Designing a nanobody against a YchJ-like domain

A phenylalanine on one of the target's helices stands out at this site, because several side chains of the starting nanobody converge on its ring. The target is a YchJ-like middle NTF2-like domain-containing protein from Chlamydiota, possibly just one domain of it.

Target sequence: MNKKLCPWQSKKPYIDCCEKFHLGKKNPLNAKDLMRSRFSGYALGLADYIIKTSHPKNVCFQKDLKTLKEDILRFCKETSFGNLEILDFIEEKDKAFVTFIAYLKADKKDITFTEISHFEKKDGKWLYKDGQLFEGIRKDL

Starting nanobody: QLQLVESGGGLVQAGGSMRLSCAASRNMFVIAYGWHRQAPGKQRELVAKIYVGRTYYADSVKGRFTISRDNTKNTVYLQMNSLKVEDTAVYYCAAGRPLSFRYYWGQGTQVTVSS

A model of the two together, with the target as the first chain:
């Protein structure tokens, strides 16, 4: 597409980094790459990609996927995405945990957080399931 | 686990006011709160939502209801003024986390508006 860098700050052009996952040409090979592709997806407002890569049990109680998509799009629009820093990555056969810091701002406020994210592999595809969030930068986890 | 506890519901005359409170546990970072309501025989509907500093309201409550939060107490409030009989419902607090769209729900508090 162009020379714009991938939002998770791989220092690679988007076309050589996350674009293949967002276009559905390839699936991320592990949960760490999935997390990076989801971060970039949020930064680019790709709500369908976020929904597609979420575990069914992660979806909220709302019946209406249109409302969920609108909520995701609003979050993407109202949030400034800085850096994604991976602190730890543990992978088992069908489970994985990724610990990361997401550097975010909204309404001129720092909303940076640290998460221990839980991912599961279903039908050969990694999906984000849930996680434990901590306010701010927590490298002591 | 995130736990949400609503309070402040009850019986009120039409035209009156009521304030609902929802306290979140101290174990999780929460950046979005919402109030939803469910009248008998109806689906649960969003009433008000606060994300960081931005607020959103259903058309049916604009100008009458105000959502606010106290970050030091992990508490969100719904101030309801000029109450109408059609506001009668069970009101649920909801909380959401960044980069996750799994909502956590309270058990609900009954609001009954009598004419």
């Amino acid at each position: 597409m162009n020379k714009k860098l991938c939002p998770w700050q791989s220092k690679k052009p988007y076309i050589d980094c996350c674009e293949k996952f967002h276009l559905g040409k390839k699936n991320p090979l592990n949960a760490k790459d999935l997390m990076r592709s989801r971060f970039s997806g949020y930064a680019l407002g790709l709500a369908d990609y976020i929904i597609k890569t979420s575990h069914p049990k992660n979806v909220c109680f709302q019946k209406d996927l249109k409302t969920l998509k609108e909520d995701i799009l609003r979050f993407c629009k109202e949030t400034s995405f800085g850096n994604l820093e991976i602190l730890d990555f543990i992978e088992e056969k069908d489970k994985a945990f990724v610990t990361f810091i997401a550097y975010l701002k909204a309404d001129k406020k720092d909303i940076t957080f640290t998460e221990i994210s839980h991912f599961e592999k279903k039908d050969g595809k990694w999906l984000y399931k849930d996680g434990q969030l901590f306010e701010g930068i927590r490298k002591d986890l | 686990q995130l736990q949400l506890v609503e309070s402040g519901g009850g019986l009120v005359q039409a035209g009156g006011s009521m304030r609902l409170s929802c306290a979140a546990s101290r174990n999780m970072f929460v950046i979005a709160y919402g109030w939803h309501r469910q009248a008998p025989g109806k689906q649960r509907e969003l009433v008000a939502k606060i994300y960081v500093g931005r607020t959103y309201y259903a058309d049916s409550v604009k100008g009458r209801f105000t959502i606010s939060r106290d970050n030091t107490k992990n508490t969100v409030y719904l101030q309801m003024n000029s109450l109408k009989v059609e506001d009668t419902a069970v009101y649920y607090c909801a909380a959401g986390r960044p980069l996750s769209f799994r909502y956590y729900w309270g058990q609900g508090t009954q609001v009954t508006v009598s004419s």

That phenylalanine is target F75, met by binder Y51 from the CDR2 loop and P98, L99 and F101 from CDR3. Numbering runs sequentially along each chain, without an antibody scheme. All structures and changes in binding described here are predictions, not measurements. Each design is made from, and compared with, the parent sequence, meaning the best design so far.

1. What does Y51V/R102W/Y103R do to the starting nanobody? Result: The combination is predicted to be harmful and is dropped. In the parent sequence, binder Y51 rests against target F75, E78 and A106 and hydrogen-bonds to T79, while binder R102 and Y103 bond with target D130 and D71, respectively. The variant cannot be placed reliably on the target, and no single replacement can be blamed.

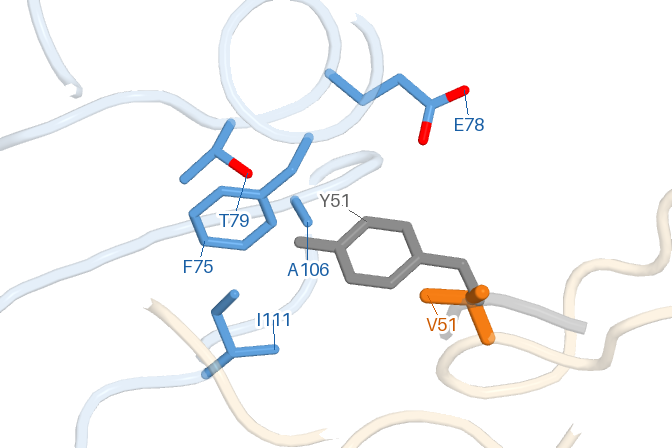
Y51V, with the old side chain in gray, the new one in orange, and target F75, E78, T79 and A106 in blue. These views use one predicted model apiece and draw its polar contacts as dashes; the discussion ignores those that don't recur across predictions.

2. How does R97Y, in CDR3, fare? Result: It is predicted to be harmful, so arginine stays. Binder R97 hydrogen-bonds to the backbone of target G131 and lies along L133. A rigid tyrosine may be unable to copy that arrangement, though there is no dependable model of the new complex.

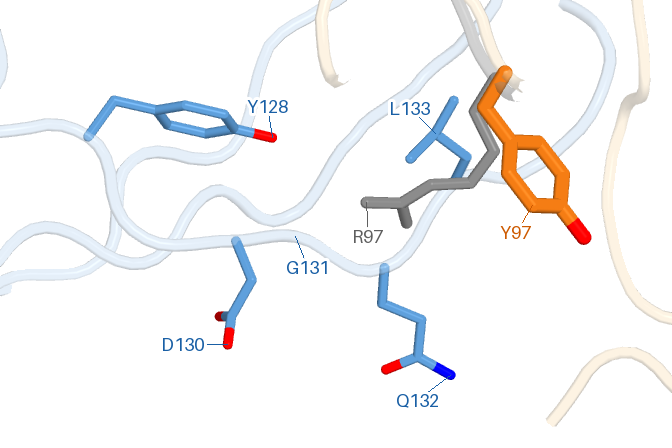
R97Y beside target D130, G131 and L133.

3. What happens with M28L/L99E/Y103H? Result: These replacements are predicted to be harmful, and none is kept. Binder M28 has no lasting contact, Y103 bonds to target D71, and binder L99 sits among target Y42, F75 and F113. Burying a charge among those rings is a plausible cost, but the replacements come together and the variant's placement is uncertain.

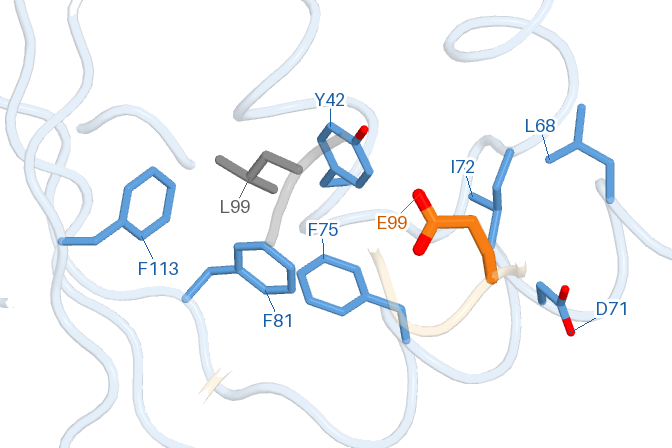
L99E, laid onto the parent sequence's pose, with target Y42, F75 and F113.

4. What is the effect of R102P alone? Result: It is predicted to be harmless, with no clear gain, and the parent sequence stands. The salt bridge to target D130 gives way to proline contacts with target N58 and F61. Binder L99 also reaches target F39, and binder S100 hydrogen-bonds to target Y128. Either these gains offset the bridge or it contributes little.

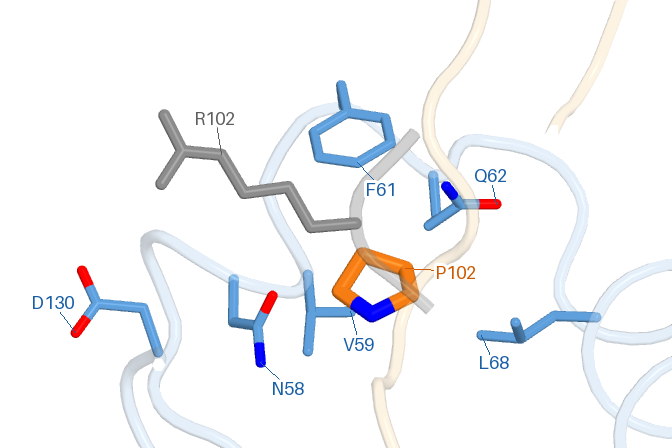
R102P near target N58, F61 and D130.

5. How about Y51F/L99Y/S100D? Result: The set is predicted to be harmful and is discarded. Binder position 51 loses the hydroxyl that bonds to target T79, while position 99 gains one in greasy surroundings. Binder S100, which only grazes target Y42, N58 and Y128, becomes charged. Any of these could matter, and no trustworthy placement emerges to help separate them.

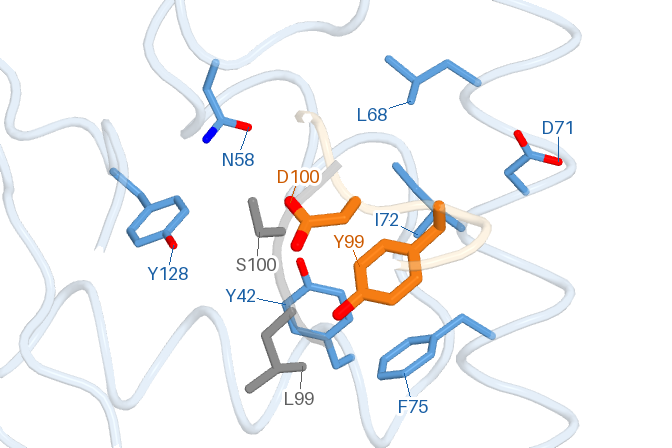
L99Y/S100D, overlaid on the parent sequence's pose, with target Y42, N58, F75 and Y128.

6. What does L99F change? Result: This replacement is predicted to be helpful and enters the parent sequence. Leucine touches target Y42, F75 and F113. Phenylalanine keeps those neighbours and adds target M35, F39, F81, F100 and A102, although the backbone hydrogen bond to Y42 goes. The larger, nonpolar ring appears to fill an aromatic pocket that leucine only partly occupies.

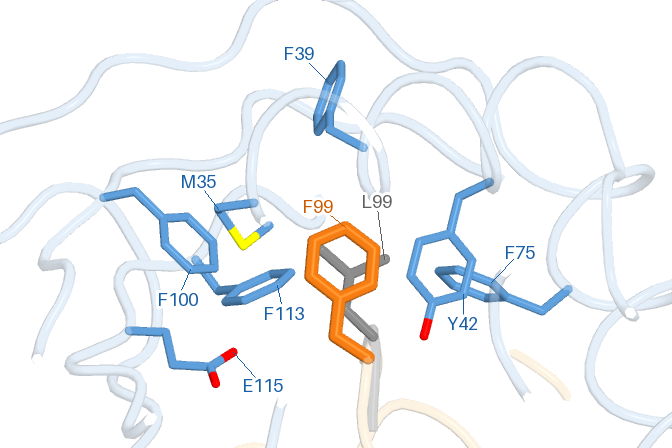
L99F among target M35, F39, Y42, F75, F100 and F113.

7. How does F29Y, in CDR1, compare? Result: The added hydroxyl is predicted to be harmless but brings no advantage, so it is not adopted. Both rings meet target F113 and E135, with tyrosine touching target L133 in place of I111. This looks like an even trade.

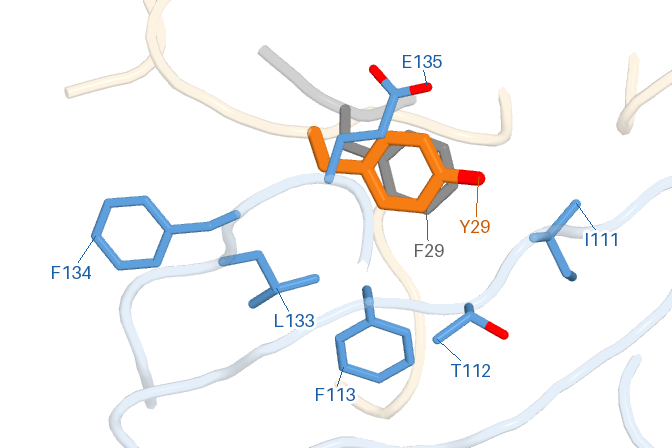
F29Y beside target I111, F113, L133 and E135.

8. What follows from F29Y/Y51V/S100A? Result: Together they are predicted to be harmful, and the parent sequence is retained. Binder Y29 still meets target F113 and E135, and binder A100 touches target Y128. However, V51 keeps none of the tyrosine's steady contacts, and binder V52 parts from target K109. Since F29Y alone is neutral, shrinking position 51 is the likeliest cause, though it is not isolated.

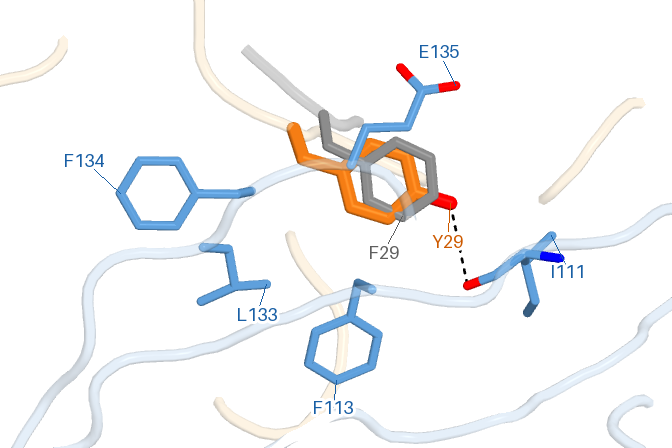
F29Y with target I111, F113 and E135.

9. How is V52D received? Result: It is predicted to be very harmful, and valine remains. Binder V52 nestles against target A106, K109 and I111. Despite the nearby lysine, this patch is largely nonpolar, so aspartate probably sheds water without adequate compensation. Its contacts cannot be modelled with confidence.

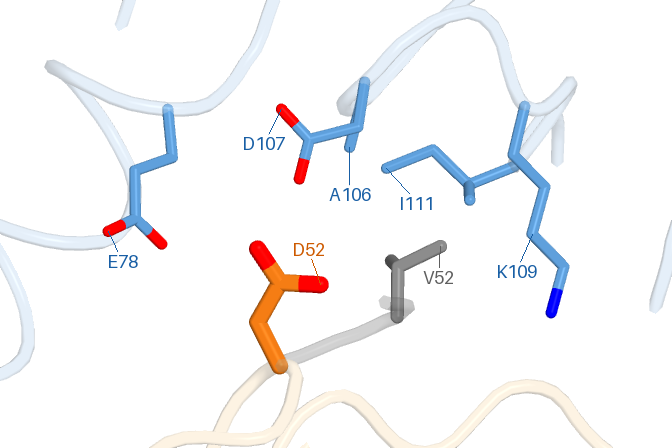
V52D near target A106, D107, K109 and I111.

10. What comes of Y56D/Y103L? Result: The pair is predicted to be helpful, and both are carried forward. Binder Y56 leans on target R74, whereas D56 forms a salt bridge with it. Binder L103 gives up the tyrosine's hydrogen bond to target D71 and only brushes F61 and Q62. The new charge pair is an attractive explanation, but the two contributions cannot be separated.

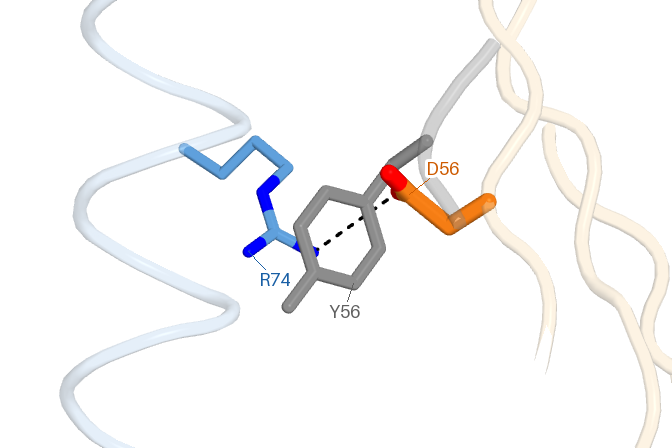
Y56D beside target R74.

11. What if F99L now restores the original leucine? Result: The reversal is predicted to be very harmful, so F99 stays. It removes the ring that spans the target pocket from M35 to F113, and the nanobody no longer has a well-defined placement. This supports the inference from design 6 that filling the pocket matters.

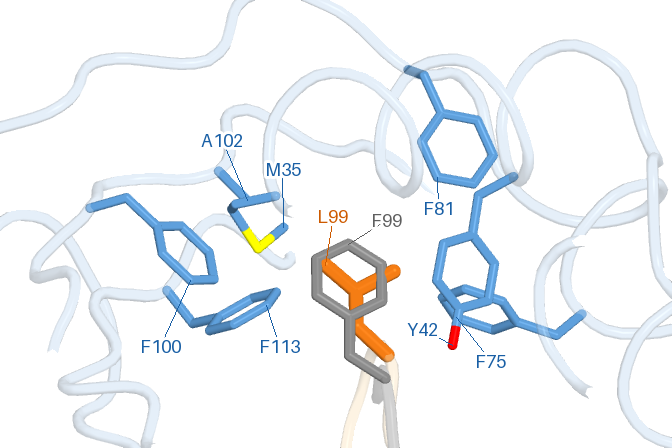
F99L among target M35, Y42, F75, F81 and F113.

12. How does F29K/R54K/S100M turn out? Result: It is predicted to be strongly harmful and is set aside. Binder K29 retains target E135 but loses I111, F113 and L133, and binder K54 lacks arginine's salt bridge to target E78. Binder M100 trades a hydrogen bond with target N58 for contact with target F100 and F113. The nanobody shifts and its P98 and F99 lose contacts, perhaps because methionine crowds the pocket, though all three replacements may contribute.

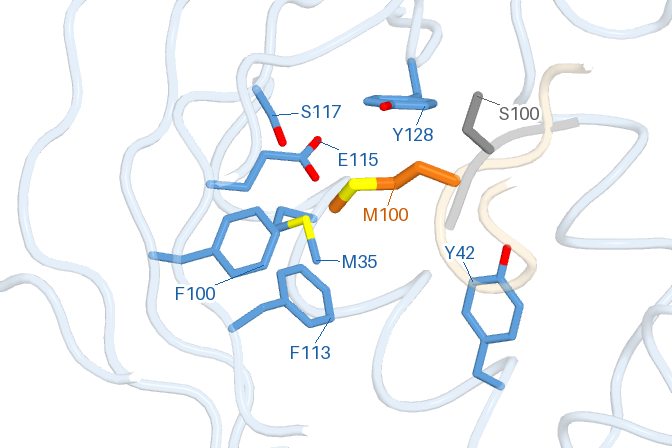
S100M near target Y42, F100, F113 and Y128.

13. What does R97I do? Result: Isoleucine is predicted to be very harmful here and is not kept. In this parent sequence, binder R97 forms a salt bridge with target E115 and hydrogen bonds with Y128 and the G131 backbone. Isoleucine preserves only the contact with target L133, and the nanobody moves. Taken with R97Y, this suggests that the site needs arginine's reach and charged, hydrogen-bonding tip.

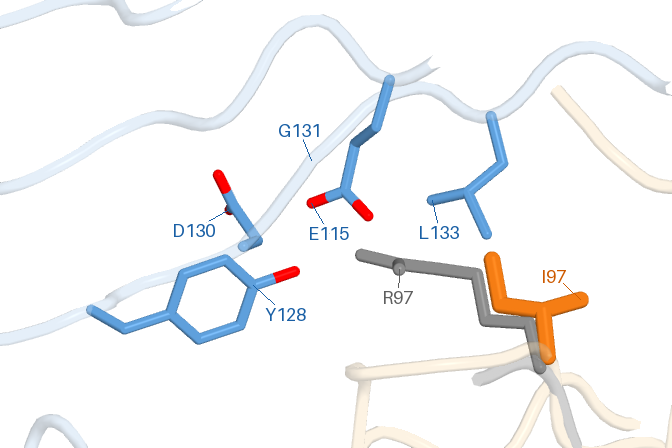
R97I with target E115, Y128, G131 and L133.

14. Where does V30I/R54S/F101L lead? Result: The trio is predicted to be helpful and joins the parent sequence. Binder I30, like valine, makes no steady contact. Binder S54 exchanges a salt bridge to target E78 for hydrogen bonds to R74 and E78, and binder L101 keeps the nonpolar contacts with target I50, I51, V59, L68 and I72. Elsewhere, binder F99 gains target L104 and binder R102 bonds backbone to backbone with target N58, while binder F29 loses target F113 and E135. CDR3 may be seated better, but no replacement can be credited alone.

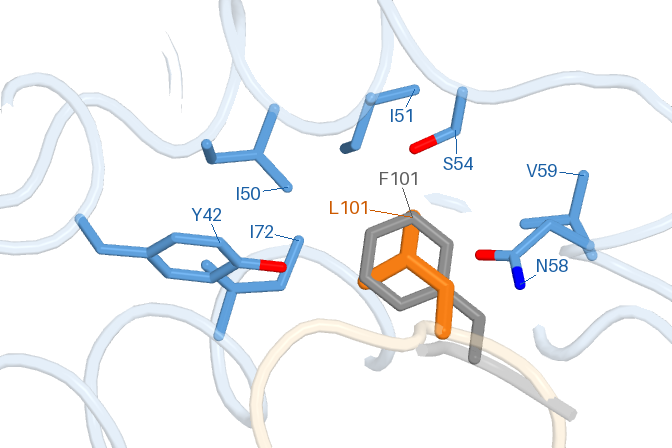
F101L among target I50, I51, N58, V59 and I72.

15. What is the outcome of A32L? Result: The longer side chain is predicted to be helpful and is retained. Binder A32 has no stable contact, whereas leucine reaches target D71, and binder Y51 now lies against D71 too. Leucine cannot pair with a charge, so the benefit probably comes from filling space and supporting the tyrosine.

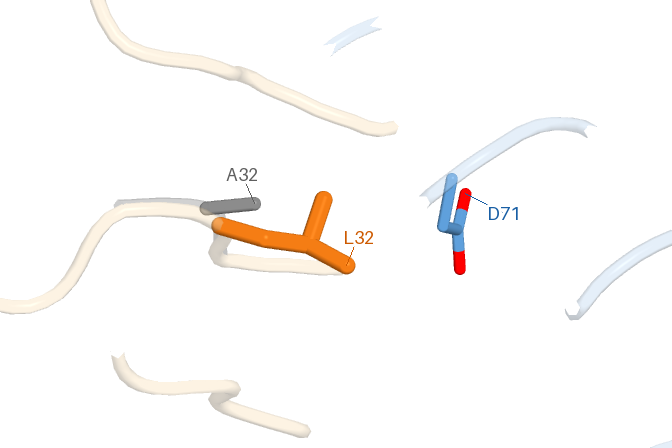
A32L beside target D71.

16. How does P98F perform? Result: It is predicted to be highly harmful, and proline stays. Phenylalanine keeps proline's contacts with target F75 and F113 and adds L104. Binder F99 loses L104 while gaining a backbone hydrogen bond to target Y128, and binder L32 leaves target D71. These exchanges hardly explain so large a setback, and proline's restraint on the loop may be what is missing.

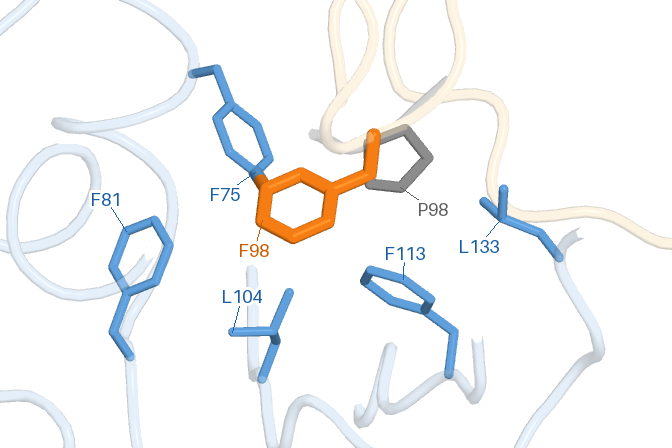
P98F near target F75, L104 and F113.

17. What about P98M/F99W? Result: This pairing is predicted to be very harmful, leaving the parent sequence unchanged. Binder M98 keeps target F75, swaps F113 for D71 and I72, and bonds through its backbone to Y42. Binder W99 gains backbone hydrogen bonds to target R38 and Y42 but loses M35, F75, F81, A102 and L104. A looser loop, an oversized ring or both may spoil the fit.

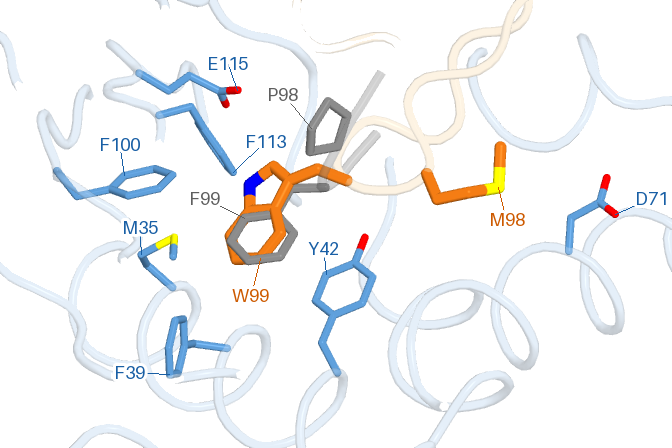
P98M/F99W with target F39, Y42, D71, F100 and F113.

The best design overall is design 15, which carries V30I/A32L/R54S/Y56D/L99F/F101L/Y103L. It is predicted to bind far better than the starting nanobody, and its interface is modelled with confidence.

Final sequence: QLQLVESGGGLVQAGGSMRLSCAASRNMFIILYGWHRQAPGKQRELVAKIYVGSTDYADSVKGRFTISRDNTKNTVYLQMNSLKVEDTAVYYCAAGRPFSLRLYWGQGTQVTVSS

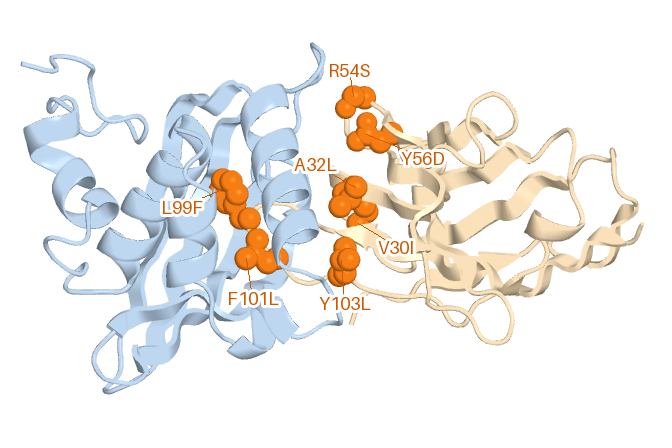
The whole final complex, with the target pale blue, the binder pale orange and the side chains that differ from the start as orange spheres.

What does this target want from a binder? The predictions favor a nonpolar CDR3 core built around phenylalanine at binder position 99, in the pocket lined by target M35, F39, Y42, F75, F81, F100 and F113. Beside it they favor proline at 98, probably to shape the loop, and arginine at 97 to reach the target G131 backbone. Leucine at 101 suffices for the nonpolar patch around target I50, L68 and I72. Binder S100 hydrogen-bonds to target N58, and every design replacing it fares worse, though always alongside other replacements.

Around that core, the favored binder keeps tyrosine at 51 and valine at 52, and extends leucine from 32 toward target D71. Serine at 54 and aspartate at 56 offer polar partners to the target helix bearing R74 and E78, although each is supported only as part of a combination. Binder positions 29 and 102 tolerate tyrosine and proline, respectively.

The predictions argue against an acid at binder position 52, against replacing R97 or P98, and against shrinking F99 to leucine. Less directly, they discourage valine at 51 and a charged, hydroxyl-bearing or bulkier side chain at 99. In these models, designs that gain contacts elsewhere still lose out when residue 99 gives up part of its pocket.